# Fitting a minibinder to a polymerase beta nucleotidyltransferase domain

A methionine on a β-strand marks this site, amid hydrophobic side chains bordered by arginines and acidic residues. The target is a polymerase beta nucleotidyltransferase domain-containing protein from Alphaproteobacteria, and the binder has 63 residues. All structures and outcomes here are computed predictions, untested by experiment.

Target: MTVWLRAAMAGATANLQTAFLFGSAIDPKAVARDIDIVLVTKEGAGEKGWHAIRDWRDRLAVDFEERFHMPLSAMVVTPSEWAEIDGVVVREREVLI

Starting binder: MSEKEKERLTKRIAKELEGISERDIRKIVEKAEKEGILNAIEKYQGKLPRKEYIKLMKILYNP

The predicted pose of the binder on its target:
Amino acid sequence: MTVWLRAAMAGATANLQTAFLFGSAIDPKAVARDIDIVLVTKEGAGEKGWHAIRDWRDRLAVDFEERFHMPLSAMVVTPSEWAEIDGVVVREREVLI
Amino acid sequence: MSEKEKERLTKRIAKELEGISERDIRKIVEKAEKEGILNAIEKYQGKLPRKEYIKLMKILYNP
Repeated sequence: MTVWLRAAMAGATANLQTAFLFGSAIDPKAVARDIDIVLVTKEGAGEKGWHAIRDWRDRLAVDFEERFHMPLSAMVVTPSEWAEIDGVVVREREVLI
Repeated sequence: MSEKEKERLTKRIAKELEGISERDIRKIVEKAEKEGILNAIEKYQGKLPRKEYIKLMKILYNP
């Protein structure tokens, strides 16, 4: 699962600064089970880079569900938005890129 | 979550956020329990101001 996700991130590196797995996927206390990912865009990616990552994410979610029979949820944030949620929304994490 | 916990969370979100009804917030809380937080709020990205969307996310992950 994580090996597949890390390989998939290579297709998005042009606009993607970093990506993390978090939430119920790595939380032993989680009640709901889904795969939560945060995708942080590159500084300066702009509106086009933002939409490109969102489009890529939508395809990734389809491919993931087909492969693993699980829903994938991924939020796309800018570096400034990441600064607001780092340590607050996303605590325990596994690095994807 | 119990019905009381869902009600408390719904009221907390309604108190702290603007631009979304308490009824819609309850639907988000219900969907978050069943389908996960990110799935429950995805359609509100772009409908709520960015700061309200971030605030919603912060509350749901720190109930």

The binder's third helix lays L38 against the target's strands and points E42 and Q45 toward target R54. Its fourth helix presents R50, I54, M57, K58 and Y61, followed by N62. Each candidate is compared with the baseline, the best design so far.

## K58M

Binder K58 lies against target E84 and V88, forming a salt bridge with E84. For this binder, K58M is predicted to be binding-neutral, so the baseline stays. Methionine keeps only V88, but binder R50 picks up E84 and Y61 hydrogen-bonds to target D36, perhaps compensating.

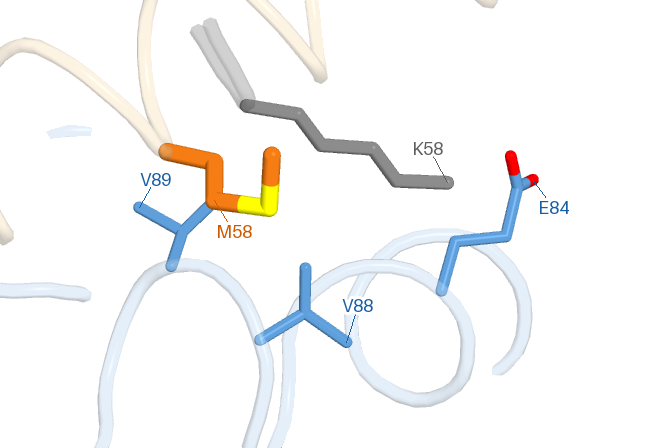
K58M near target E84, V88 and V89, with the old side chain gray, the new one orange and target residues blue. Throughout, dashed lines are the polar contacts of just the one model drawn; only those that persist from model to model count as bonds in the text.

## N39Q

Binder N39, in the third helix, only grazes target S73. Consider N39Q, which tends to improve predicted binding and becomes the baseline. The extra methylene apparently brings the amide within reach of S73, where it forms a hydrogen bond. Binder R50 also pairs with target E47.

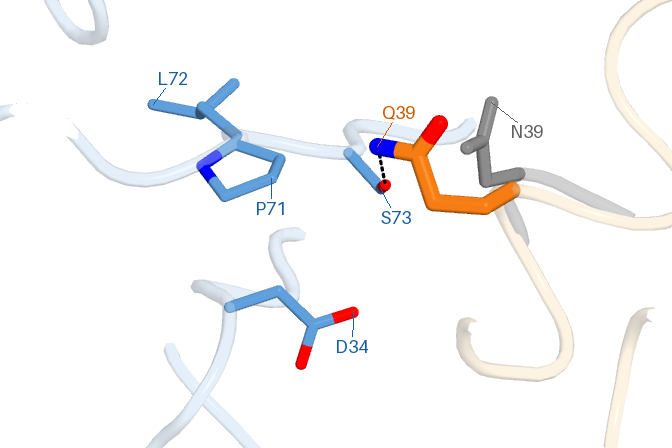
N39Q near target D34, P71, L72 and S73.

## E42L

Binder E42 pairs with target R57 but sits close to the like-charged target D58. Predicted binding with E42L holds, and the baseline is unchanged. Leucine rests against target S73; added packing and relief of repulsion may offset the lost salt bridge.

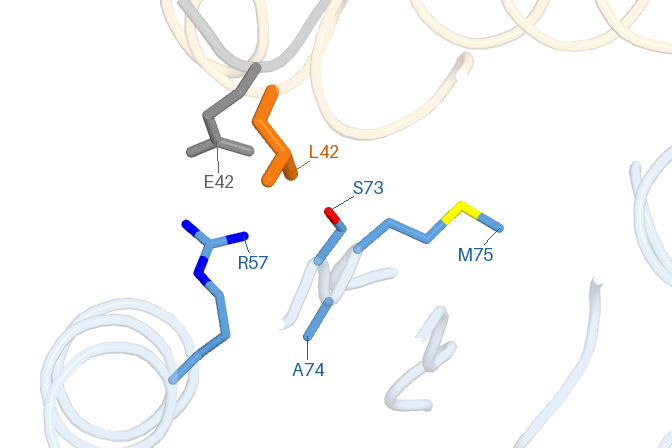
E42L near target R57, S73, A74 and M75.

## K43P

Binder K43, also in the third helix, makes no lasting target contact. The predicted effect of K43P on binding is neutral, and it is not kept. Proline stays clear of the target too, while binder M57 gains target I85. The model seems to tolerate a usual helix breaker here.

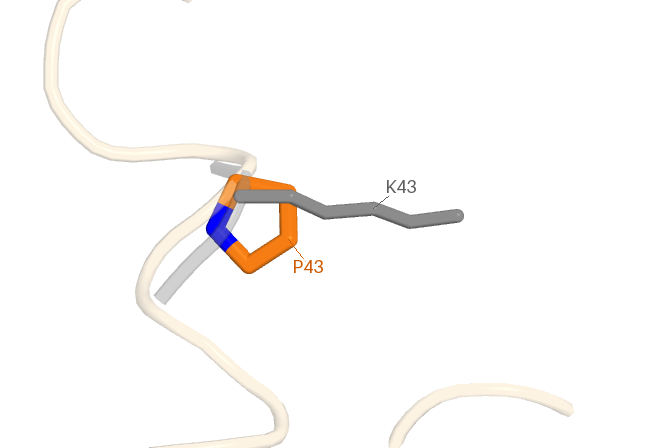
K43P, with no target residue near enough to draw.

## I54N

Binder I54 nestles against target E81, E84 and I85. Introduce I54N and what you get is a decline in predicted binding, so isoleucine stays. The candidate cannot be placed reliably on the target. A small amide probably substitutes poorly against I85 and the glutamates' aliphatic stems.

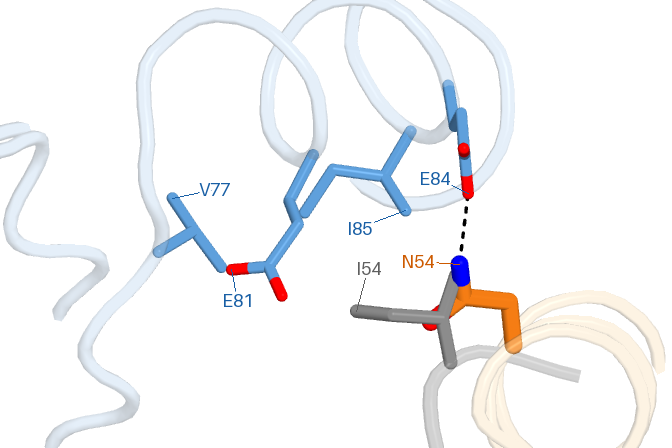
I54N near target V77, E81, E84 and I85.

## M57Q

Binder M57 contacts target M75 and V89. With M57Q, the binder is expected to bind less strongly, and the substitution is dropped. No dependable binding mode emerges. Glutamine is similar in length, so the likely cost is burying a polar group on a hydrophobic patch.

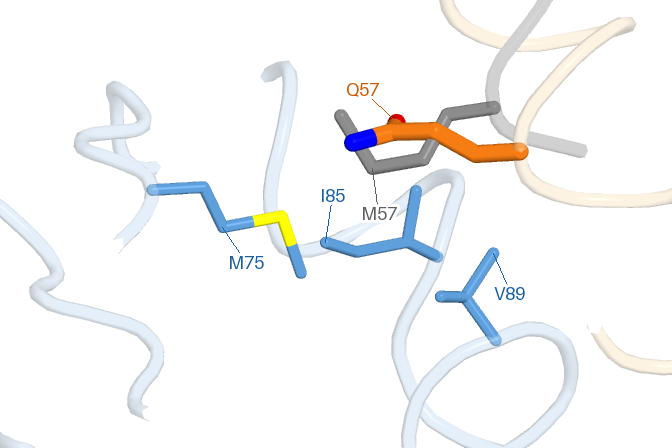
M57Q near target M75, I85 and V89.

## K58M with Q39 present

In this baseline, binder K58 still touches target V88 and pairs with E84. This time K58M hinders predicted binding and is set aside. The complex is too uncertain to read. Any compensation for losing the salt bridge seems to depend on the background.

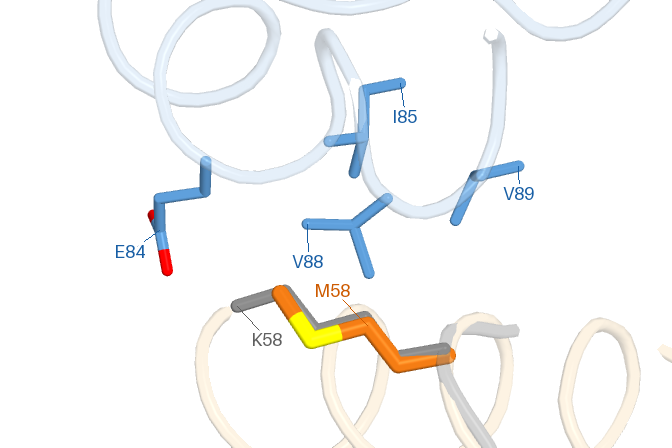
K58M near target E84, I85, V88 and V89.

## G36K

Binder G36 sits in the loop before the third helix, with no persistent target contact. G36K worsens predicted binding sharply, so glycine remains. There is no reliable placement, and contacts do not explain the loss. The turn may need backbone angles that glycine adopts most easily.

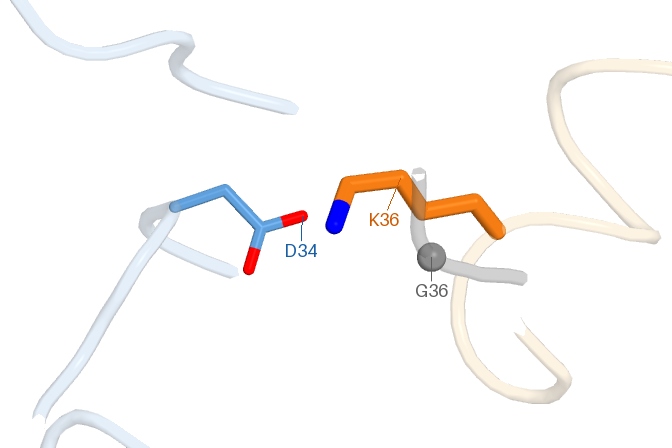
G36K laid onto the earlier design's pose, near target D34.

## M57W+N62E

Binder M57 rests on target M75 and V89, while N62, in the terminal loop, hydrogen-bonds to target R91 and the V88 backbone. Predicted binding with M57W+N62E worsens, and neither is kept.

Tryptophan spreads across target V38, M75, V77, I85 and V89, but E62 disengages, and binder Q39 loses its bond to S73. The lost hydrogen bonds may outweigh the wider packing, though neither substitution can be blamed alone.

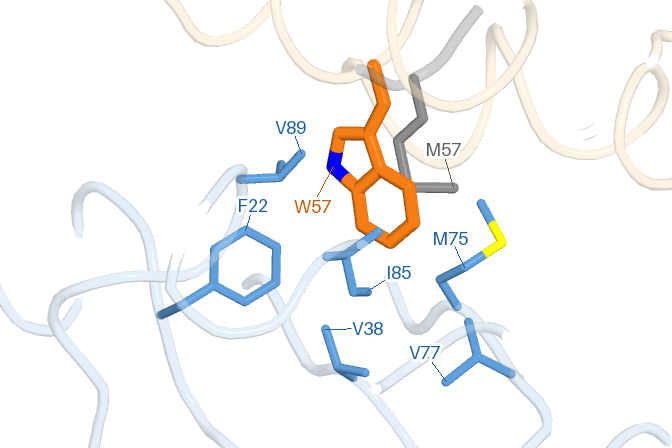
M57W near target F22, V38, M75, V77, I85 and V89.

## R50E

Binder R50 lies against target W50 and pairs with target E47. The predicted effect of R50E is negative, so arginine stays. The model finds no convincing arrangement, plausibly because a carboxylate would be repelled by target E47 and E81.

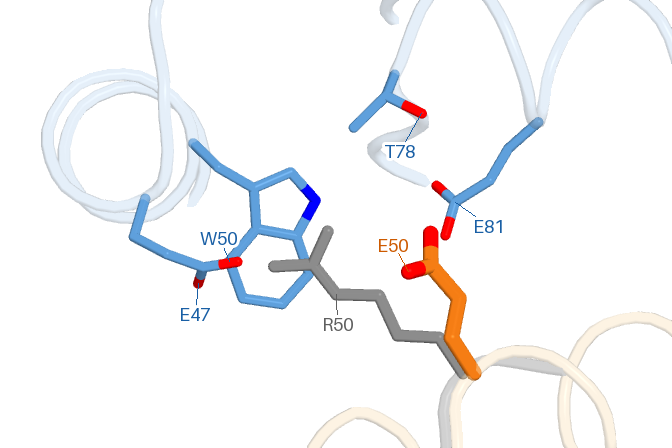
R50E laid onto the earlier design's pose, near target E47, W50, T78 and E81.

## K34E+E42L

Binder K34, in the second helix, has no regular target partner, and E42 pairs with target R57. Introduce K34E+E42L and you get no real shift in predicted binding, leaving the baseline in place. Binder E34 merely brushes target R33 and L42 again meets S73, so the charge reversal seems to add little.

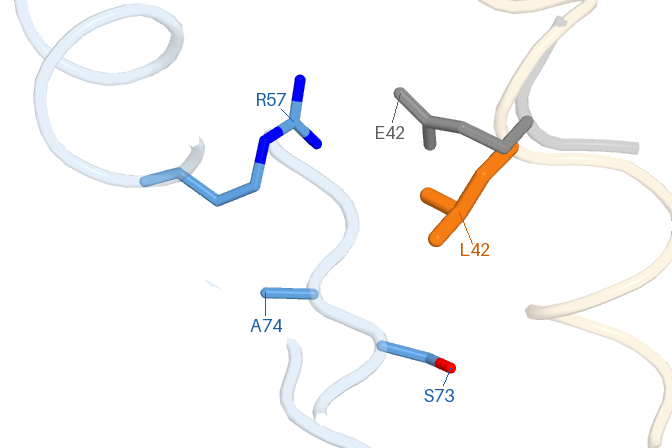
E42L near target R57, S73 and A74.

## Q45F

Binder Q45 leans on target R54 and hydrogen-bonds to target R57. Edited by Q45F, the binder is expected to bind about as strongly, and the baseline stands. The ring settles against target W50 and R54, apparently trading a hydrogen bond for packing of similar value.

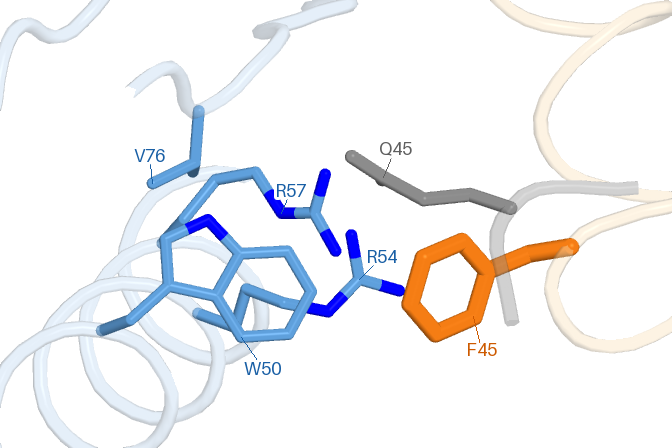
Q45F near target W50, R54, R57 and V76.

## E42L+Q45E

Binder E42 and Q45 both engage target R57, with Q45 also touching target R54. For this binder, E42L+Q45E helps predicted binding greatly, and the pair enters the baseline.

E45 forms salt bridges with both arginines and hydrogen-bonds to the target's V76 backbone, while L42 only skims target R57 and A74. Binder R50 exchanges E47 for E81 and also reaches the V76 backbone, and binder M57 adds I85.

Since E42L alone is neutral, Q45E makes the difference on the leucine background, although it is never tried alone. The acid seems better placed at 45, where it serves both arginines without the close approach to target D58.

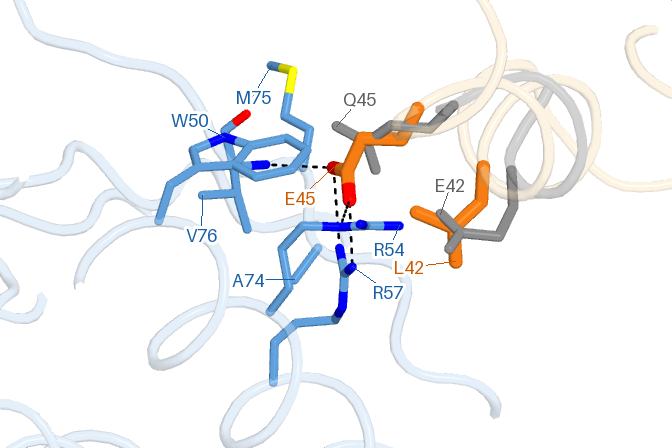
E42L+Q45E near target W50, R54, R57, A74, M75 and V76.

## K58G

Binder K58 now lies along target E84, keeping their salt bridge. Consider K58G, which worsens predicted binding greatly and is discarded. Glycine scarcely reaches target V89, and the binder's E45 and I54 lose the V76 backbone and I85, respectively. Besides removing the charge pair, glycine may loosen the helix.

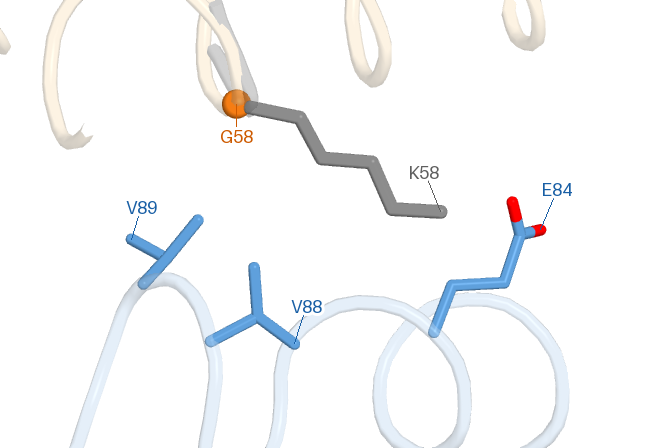
K58G near target E84, V88 and V89.

## E35R+I54Y

Binder E35, in the second helix, grazes target D34, while I54 sits against target E81, E84 and I85. Predicted binding with E35R+I54Y falls steeply, and the baseline stays.

R35 only brushes target R33 and D34. Tyrosine contacts V77 and hydrogen-bonds to E81 but gives up E84 and I85; binder M57 also loses I85, and R50 its backbone bond. The ring may be too bulky, but the two substitutions are not separated.

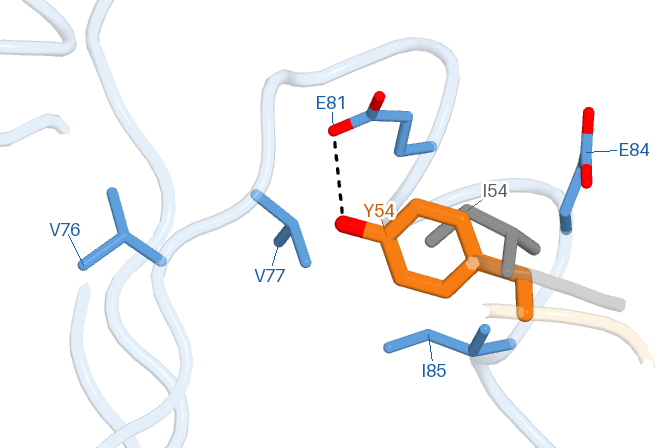
I54Y near target V76, V77, E81, E84 and I85.

## G46D

Binder G46, in the third helix, makes only slight contact with target R54. The predicted effect of G46D is neutral, so it is not adopted. Aspartate forms a salt bridge with that arginine, but binder E45 loses its backbone bond, and binder I54 and M57 leave I85. Gain and losses seem to cancel.

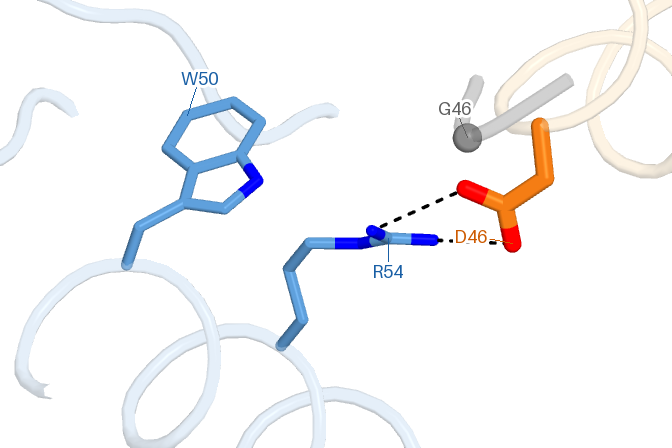
G46D near target W50 and R54.

## Y53F

Binder Y53, in the fourth helix, has no sustained target contact. Introduce Y53F and you get an improvement in predicted binding, making it the baseline. Phenylalanine does not engage the target either, but binder L42 settles onto S73 and M75 as Q39 loses its hydrogen bond. The benefit is presumably indirect, perhaps through packing between the binder's helices.

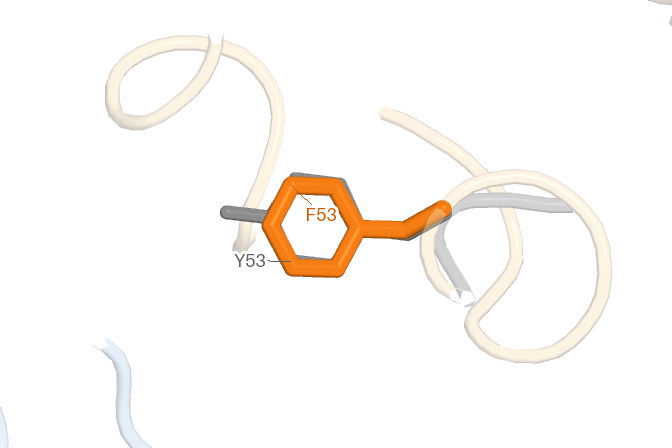
Y53F, with no target residue near enough to draw.

## K34T

Binder K34 still lacks a consistent target partner. With K34T, the binder is expected to bind about as strongly, so lysine remains. Threonine finds no partner either, as suits a peripheral position.

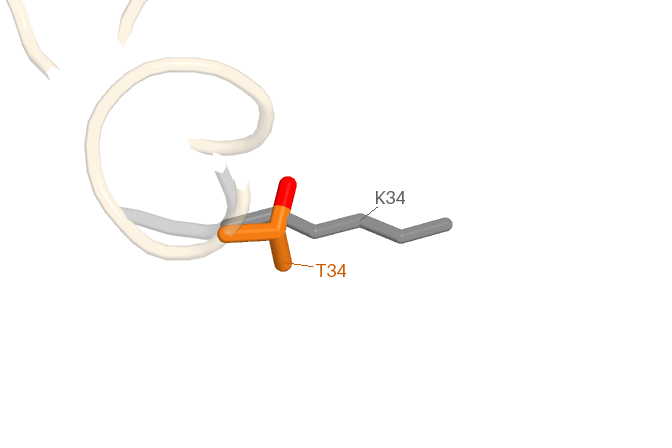
K34T, with no target residue near enough to draw.

## The resulting design and the target's preferences

The best design carries N39Q+E42L+Q45E+Y53F. Its interface is confidently modelled, and its predicted binding is far better than the starting binder's.

Final binder: MSEKEKERLTKRIAKELEGISERDIRKIVEKAEKEGILQAILKYEGKLPRKEFIKLMKILYNP

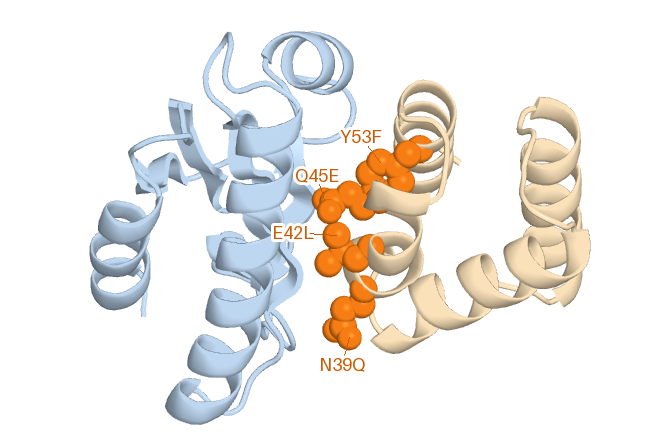
The final complex, with the target pale blue, the binder pale orange and side chains differing from the start as orange spheres.

The predictions favor a hydrophobic center: binder L38, L42 and M57 around target M75, I54 against I85, and Y61 against F22 and V89. Around it they favor complementary charges, with binder E45 between target R54 and R57, R50 by target W50 and E81, and K58 by E84. Binder E45, R50 and N62 also hydrogen-bond to the target backbone. Phenylalanine at binder 53 and glutamine at 39 are favored, although the latter's hydrogen bond does not persist.

The models argue against polar amides at binder 54 and 57, an acid at 50, removing the lysine at 58, and lysine in place of the loop's G36. Large aromatics at 54 and 57 fare poorly too, though only paired substitutions test them. A new contact offers little predicted benefit when it comes at the expense of existing ones.